# A nanobody against a Desulfobotulus DUF3303 protein

The nanobody covered a patch of the Desulfobotulus DUF3303 domain-containing protein made up of a helix, neighbouring strands and adjoining loops. All structures and outcomes here came from computational prediction, and binding was never measured.

Target sequence: MQNIEIIRICAFNEASREEAVIKAREVIETCHNGGEGVAIWTSTDQSTDMLILLKRKGDIPIKSYSMEGLQIADYFSRFGWISHSLWQDIAPMEEKTSG

Starting nanobody: QVQLQESGGGVVGPGGSLRLACAFSGRSLNLNVVAWFRQTPGEERDFVAAINLNSGVTSYGDFVEGRFTITRDNAKNTVNLQMNFLKPEDTADYYCAAHEYKYSDKPPPYWGQGTQVTVSS

A model of the two together, with the target as the first chain:
């Protein structure tokens, strides 16, 4: 079972997104784990939008934001409007063999 | 729903000061960021300043260059923009906008109605 946090940034303007991308790369490169489990995505059709995705380790659904996620969301609120959400993939149903 | 009301606009001479206020109200105030934008006729809105209501983190548009200060008063549900050393190019309609800390595909901010600032010689 895989869990992620998504931090969506709708930047105040294009310049703010440019700054946010630069800063996100710097933060990832200087974090413990060398940025492992973190991804940065920019929107191709909305020049102000980007995502920071954080993988969360664990077999049970997460119910709260991580400290890292809260710190990232707080820091990046200087660049735009923040949406912070928790997601779990839906594991495929196991096939039951009659047998 | 969240409602926003700007106040404090007016007419001042160059080098003058104004203090804008954004009062927000609503049953469930889950607001995270409040920002000021400005717009002149025929132009796109310019980002002026933003503040995170929970952490107090602030940011400013490049043209502000230290002349404006955004502050919060969480007890009164207001955000203020102190504008000093005003120039004619600061003449615009000033809007506050606020956003709730929730997920969506493109979170729409709530917008106020605007308050006019005119800097005239």
């Amino acid at each position: 079972m895989q869990n992620i946090e998504i931090i969506r940034i709708c930047a105040f303007n294009e310049a703010s997104r440019e700054e946010a991308v630069i800063k996100a790369r710097e933060v990832i490169e200087t974090c413990h784990n060398g940025g492992e489990g973190v991804a940065i995505w920019t929107s191709t059709d909305q020049s102000t939008d980007m995502l920071i995705l954080l993988k969360r380790k664990g077999d049970i659904p997460i119910k709260s934001y991580s400290m890292e996620g809260l710190q990232i969301a707080d820091y990046f609120s200087r660049f735009g409007w923040i949406s912070h959400s928790l997601w779990q993939d839906i594991a495929p149903m196991e096939e039951k063999t009659s047998g | 729903q969240v409602q926003l009301q700007e106040s404090g606009g007016g007419v001042v001479g160059p080098g003058g000061s104004l203090r804008l206020a954004c009062a927000f109200s609503g049953r469930s105030l889950n607001l995270n960021v409040v920002a000021w934008f400005r717009q002149t006729p025929g132009e796109e809105r310019d980002f002026v300043a933003a503040i995170n209501l929970n952490s107090g983190v602030t940011s400013y548009g490049d043209f502000v260059e230290g002349r404006f200060t955004i502050t919060r008063d969480n007890a009164k549900n207001t955000v203020n923009l102190q504008m000093n050393f005003l120039k004619p190019e600061d003449t615009a309609d000033y809007y506050c906008a606020a956003h709730e800390y929730k997920y969506s595909d493109k979170p729409p901010p709530y917008w106020g109605q605007g308050t006019q600032v005119t800097v005239s010689s």

Numbering is sequential along each chain and follows no antibody scheme. At the start, binder V33, A35, F37, A97, H99 and P109 surrounded target W81, while binder V33, F47 and A50 met target F12. CDR2 lay against the target helix at S77 and R78. Each mutant was built on the incumbent, the best design so far, and compared with it.

## Around target W81

The first mutant, V33S/A35V/P107Y, came out behind in the prediction. In CDR1, V33 had touched target F12 and W81, and A35 had touched W81; P107 in CDR3 had rested on target R8. The mutant could not be placed reliably, so crowding or lost packing near the tryptophan remained only a possible cause.

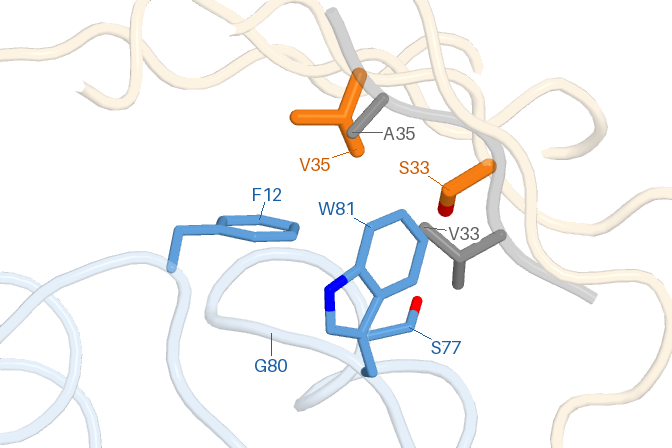
V33S and A35V beside target F12 and W81, with old side chains gray, new ones orange and target residues blue. The close-ups each come from a single predicted structure, whose polar contacts are dashed; the text goes by what most predictions agree on, which may be fewer bonds.

With S59D/Y103H/P109R, predicted affinity fell sharply, and no dependable pose emerged. S59 in CDR2 had hydrogen-bonded to the backbone of target R78, while Y103 and P109 in CDR3 had touched target S85 and W81, respectively. The new charges may have suited these sites poorly.

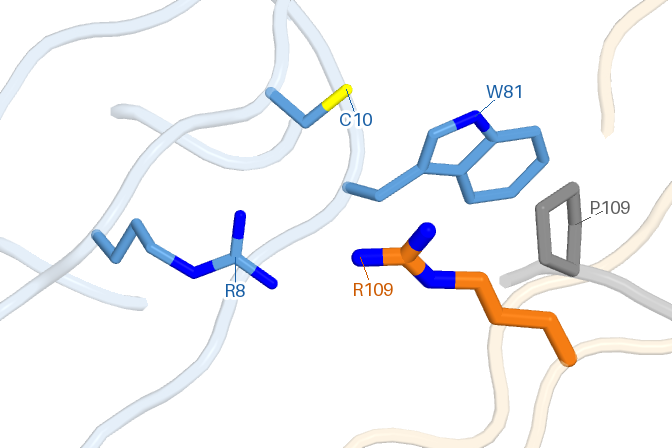
P109R near target R8, C10 and W81.

P109V alone raised predicted affinity and became the incumbent. Like proline, valine lay against target W81, so the contacts did not explain the gain. A branched nonpolar side chain on a freer backbone may have fitted the ring better.

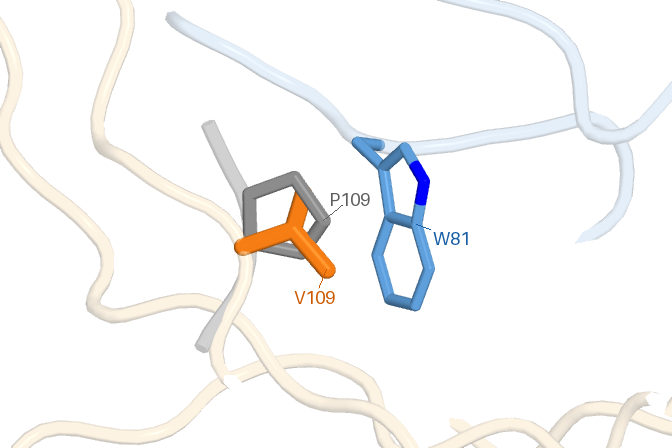
P109V beside target W81.

N32Y/V33I/H99N was predicted to stabilize the complex and was carried forward. In CDR1, N32 had lacked a steady partner, whereas tyrosine hydrogen-bonded to target D74 and leaned on I82. I33 kept target W81 and traded F12 for S77 and I82. In CDR3, N99 kept target W81 but lost histidine's contacts with I82 in this model. The larger CDR1 side chains plausibly bridged helix and strand, though their contributions were not isolated.

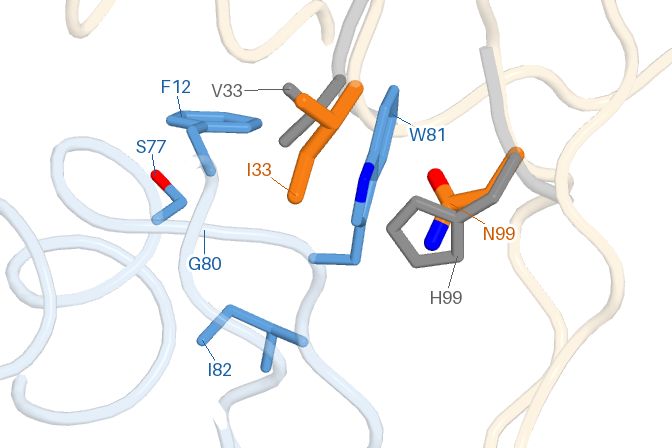
V33I and H99N among target F12, S77, W81 and I82.

## The target helix and the CDR3 edge

Y32F/S104A/V109L left predicted affinity about level and was not adopted. Without the hydroxyl, F32 lost the bond to target D74 but lay against S77 and I82. In CDR3, A104 preserved a backbone hydrogen bond to target S83, and L109 still met W81.

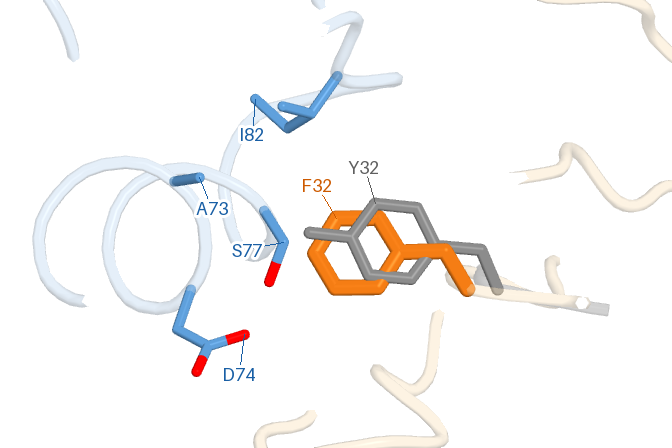
Y32F beside target A73, D74, S77 and I82.

The CDR3 mutant A98V/Y103R/S104G also came out even in the prediction, so the incumbent stayed. V98, like alanine, only grazed target W81, R103 took over the contact with Y65, and G104 kept the bond to S83. That bond used the binder's backbone, which probably explained the tolerance for alanine and glycine.

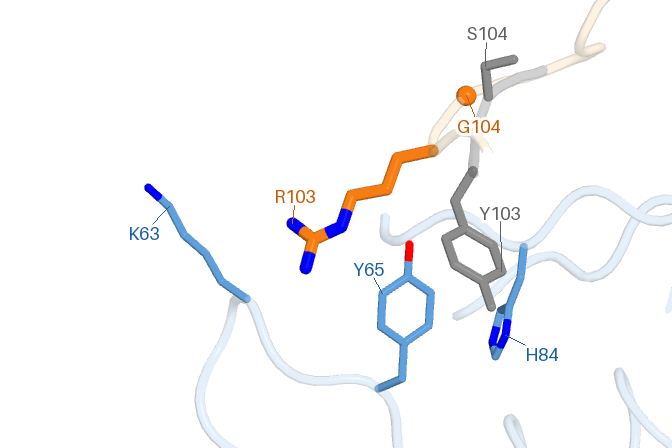
Y103R and S104G near target K63, Y65 and H84.

Predicted affinity rose with N54R in CDR2, and the change was kept. Asparagine had made no lasting contact, but the longer, positively charged arginine formed a salt bridge with target D74. Binder Y101 also gained contact with target A73.

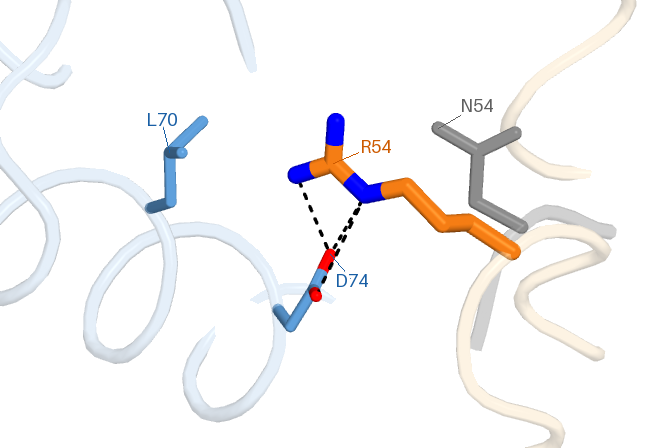
N54R near target L70 and D74.

V57W/K102H/Y103M was predicted to destabilize the complex. W57 in CDR2 stayed against target R78, and H102 gained a backbone-to-backbone bond with target H84. M103 kept target Y65 but lost tyrosine's contact with L86 and its hydrogen bond to the K63 backbone. That loss may have mattered, as may the tryptophan's bulk.

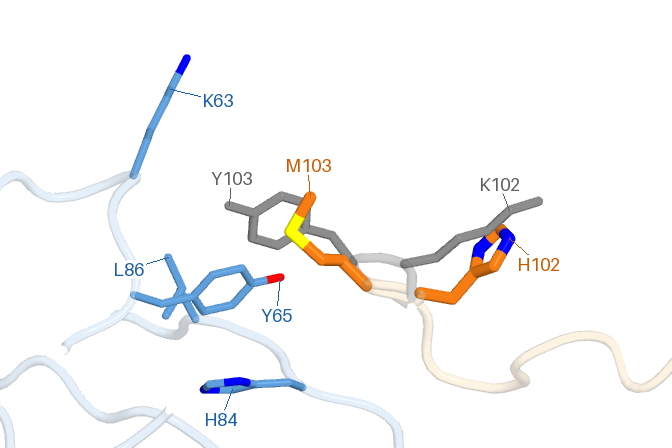
Y103M and K102H among target K63, Y65, H84 and L86.

S28I/K102T/P108L came out ahead in the prediction and became the incumbent. K102 had only brushed target Y65 and H84, whereas T102 made a backbone hydrogen bond to Y65. Binder positions 28 and 108 had no steady partner before or after. Binder Y101 gained contact with target I82, and P107 with target C10 and I82, suggesting that CDR3 had settled more closely.

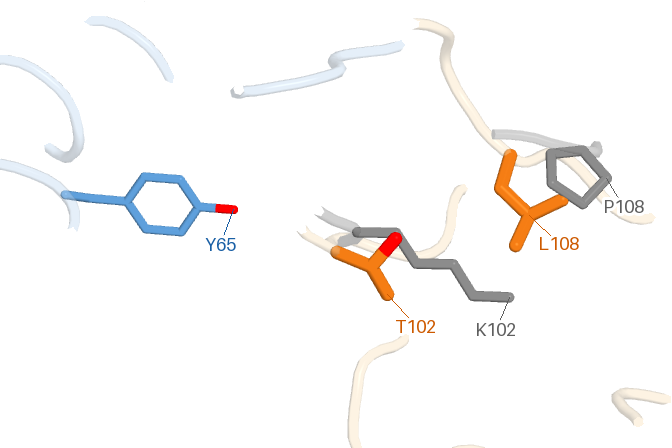
K102T and P108L with target Y65.

## Across the helix and strand

Predicted affinity was far lower for I33H/Y101V/T102I, which had no trustworthy pose. I33 had touched target S77, W81 and I82, and T102 had bonded to Y65. Y101 had spanned target Y65, L70, A73, I82 and H84, hydrogen-bonding to the last. Valine was probably too short for that role, though either accompanying change could have contributed.

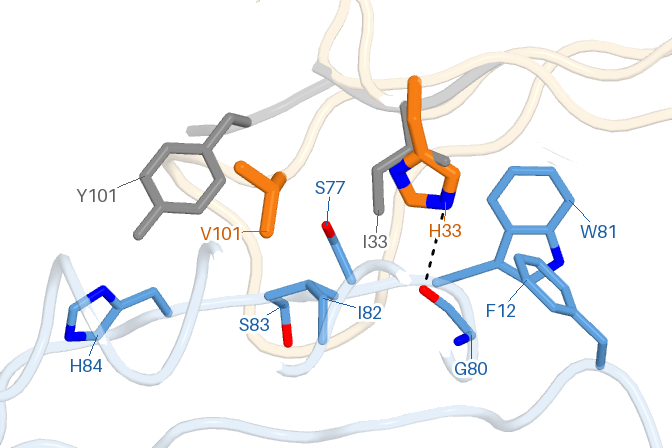
I33H and Y101V among target F12, S77, W81, I82 and H84.

I33L/R54Y/T102N lowered predicted affinity. L33 kept target S77 and W81 but lost I82, Y54 gave up the salt bridge to D74, and N102 lost the backbone bond to Y65. Binder Y32 also exchanged its hydrogen bonds to the helix for one to the target I82 backbone, so the cost may have been spread across all three loops.

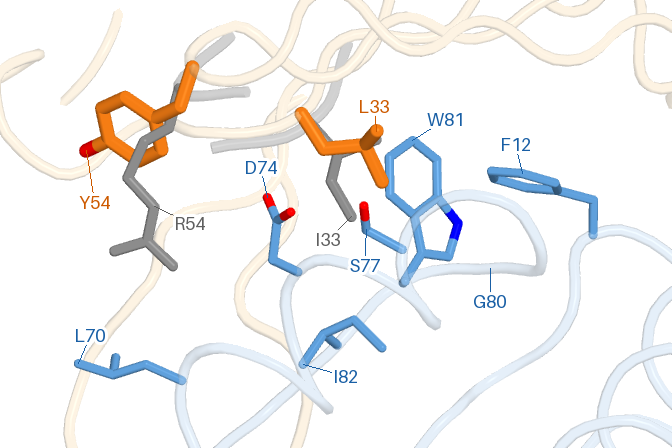
I33L and R54Y near target D74, S77, W81 and I82.

For Y32F/T102R/K106E, predicted affinity was essentially unchanged, and the incumbent remained. F32 retained target S77 and I82 without the bonds to A73 and D74. R102 kept the backbone bond to target Y65, and E106 only grazed S83. The binder's R54 salt bridge vanished too, suggesting that these polar contacts were dispensable or were offset elsewhere.

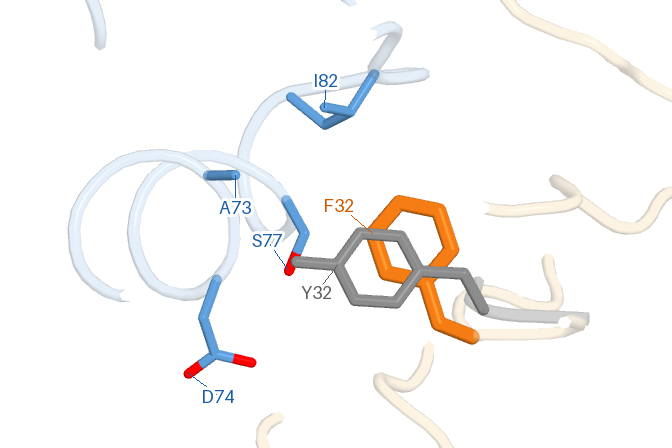
Y32F with target A73, D74, S77 and I82.

The reversion R54N made little difference to predicted affinity, and R54 was retained. The salt bridge to target D74 disappeared with no replacement. Arginine had helped before the changes at binder positions 28, 102 and 108, so its value may have depended on the surrounding design.

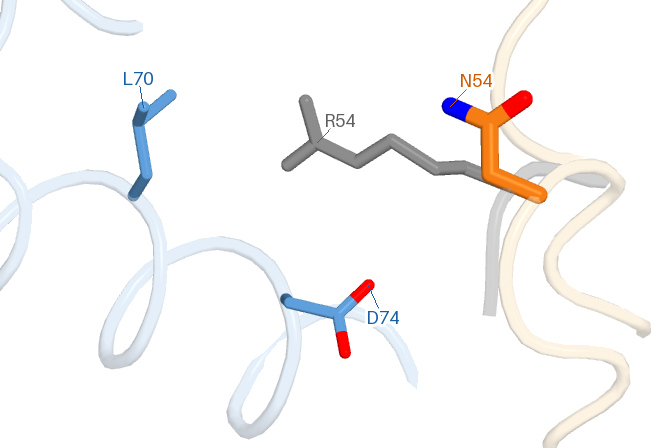
R54N near target L70 and D74.

## Target W81, I82 and their neighbours

A35L alone was predicted to destabilize the complex severely, leaving no reliable pose. This CDR1 alanine had sat against target W81, probably in a space too tight for leucine. The earlier mutant containing A35V was consistent with that reading.

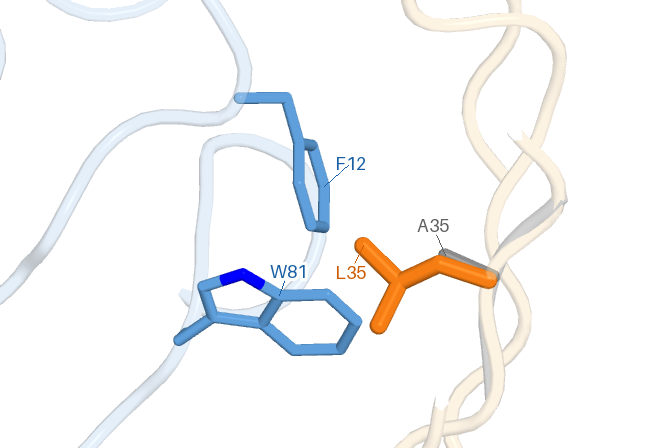
A35L laid onto the incumbent's pose, beside target F12 and W81.

N52R/R54W/Y101F came out far behind in the prediction. In CDR2, R52 kept a hydrogen bond to target S77 and formed a salt bridge with D74, while W54 found no steady partner. F101 retained target Y65 and H84 but lost L70, A73, I82 and the hydrogen bond to H84. Binder Y32 also lost its bonds to the helix. Added bulk in CDR2, the missing hydroxyl, or both could have been responsible.

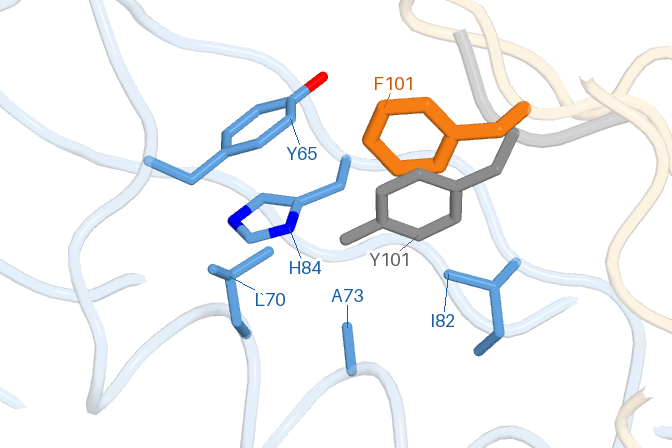
Y101F among target Y65, L70, A73, I82 and H84.

Predicted affinity fell with the reversion N99H. Both residues touched target W81 and, in this background, bonded to the I82 backbone; histidine even added packing against I82. However, binder I33 lost target I82, Y32 lost its bond to A73, and R54 lost its salt bridge. The larger ring may have displaced its neighbours.

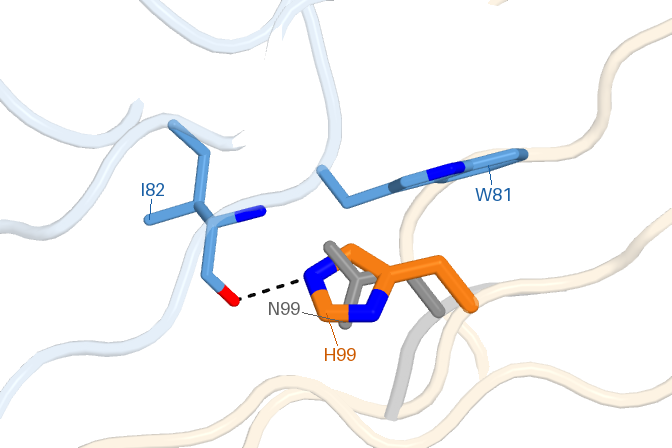
N99H beside target W81 and I82.

I33G gave lower predicted affinity. Isoleucine had rested against target S77, W81 and I82, but glycine scarcely reached W81, and binder Y101 lost target I82 as well. Removing the side chain probably left a gap between helix and strand.

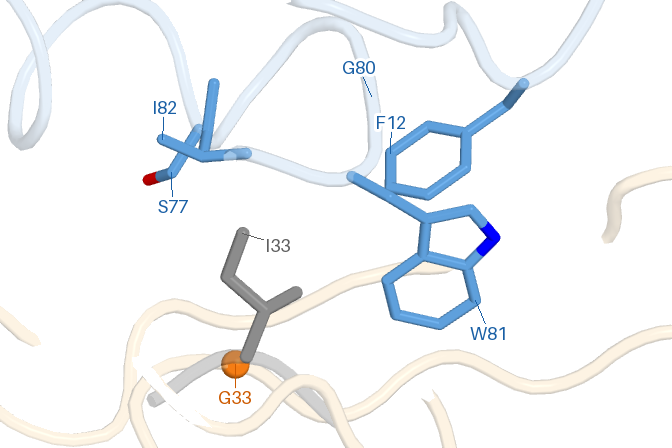
I33G among target F12, S77, W81 and I82.

## The whole interface

The best design carried S28I/N32Y/V33I/N54R/H99N/K102T/P108L/P109V. Its predicted affinity was far higher than that of the start, and its interface was modelled with confidence.

Final nanobody: QVQLQESGGGVVGPGGSLRLACAFSGRILNLYIVAWFRQTPGEERDFVAAINLRSGVTSYGDFVEGRFTITRDNAKNTVNLQMNFLKPEDTADYYCAANEYTYSDKPLVYWGQGTQVTVSS

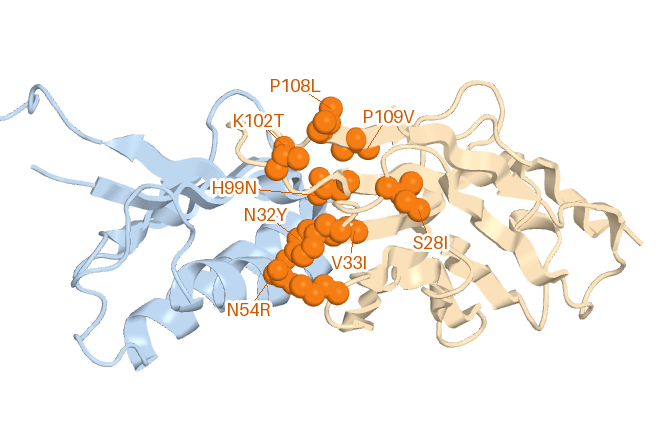
The final complex, with the target pale blue, the binder pale orange and side chains that differ from the start as orange spheres.

The predictions favored a snug, largely nonpolar surface around target W81 and I82. On the binder, that meant a small alanine at 35, isoleucine at 33, asparagine over histidine at 99, and valine over proline at 109, where leucine also appeared tolerable. Framework F37 and F47 covered target F12 but were never varied.

The favored designs also kept an aromatic ring at binder position 32, with the hydroxyl apparently optional, and a tyrosine at 101 reaching from the target helix to H84. Both positions were changed only alongside others. Arginine at 54, facing target D74, helped in one background only, and position 104, which bonded through its backbone, tolerated alanine and glycine.

The predictions argued most directly against bulk at binder position 35, glycine at 33 and histidine at 99. Less specifically, they disfavored combinations that replaced Y101 or put charges at 59 and 109.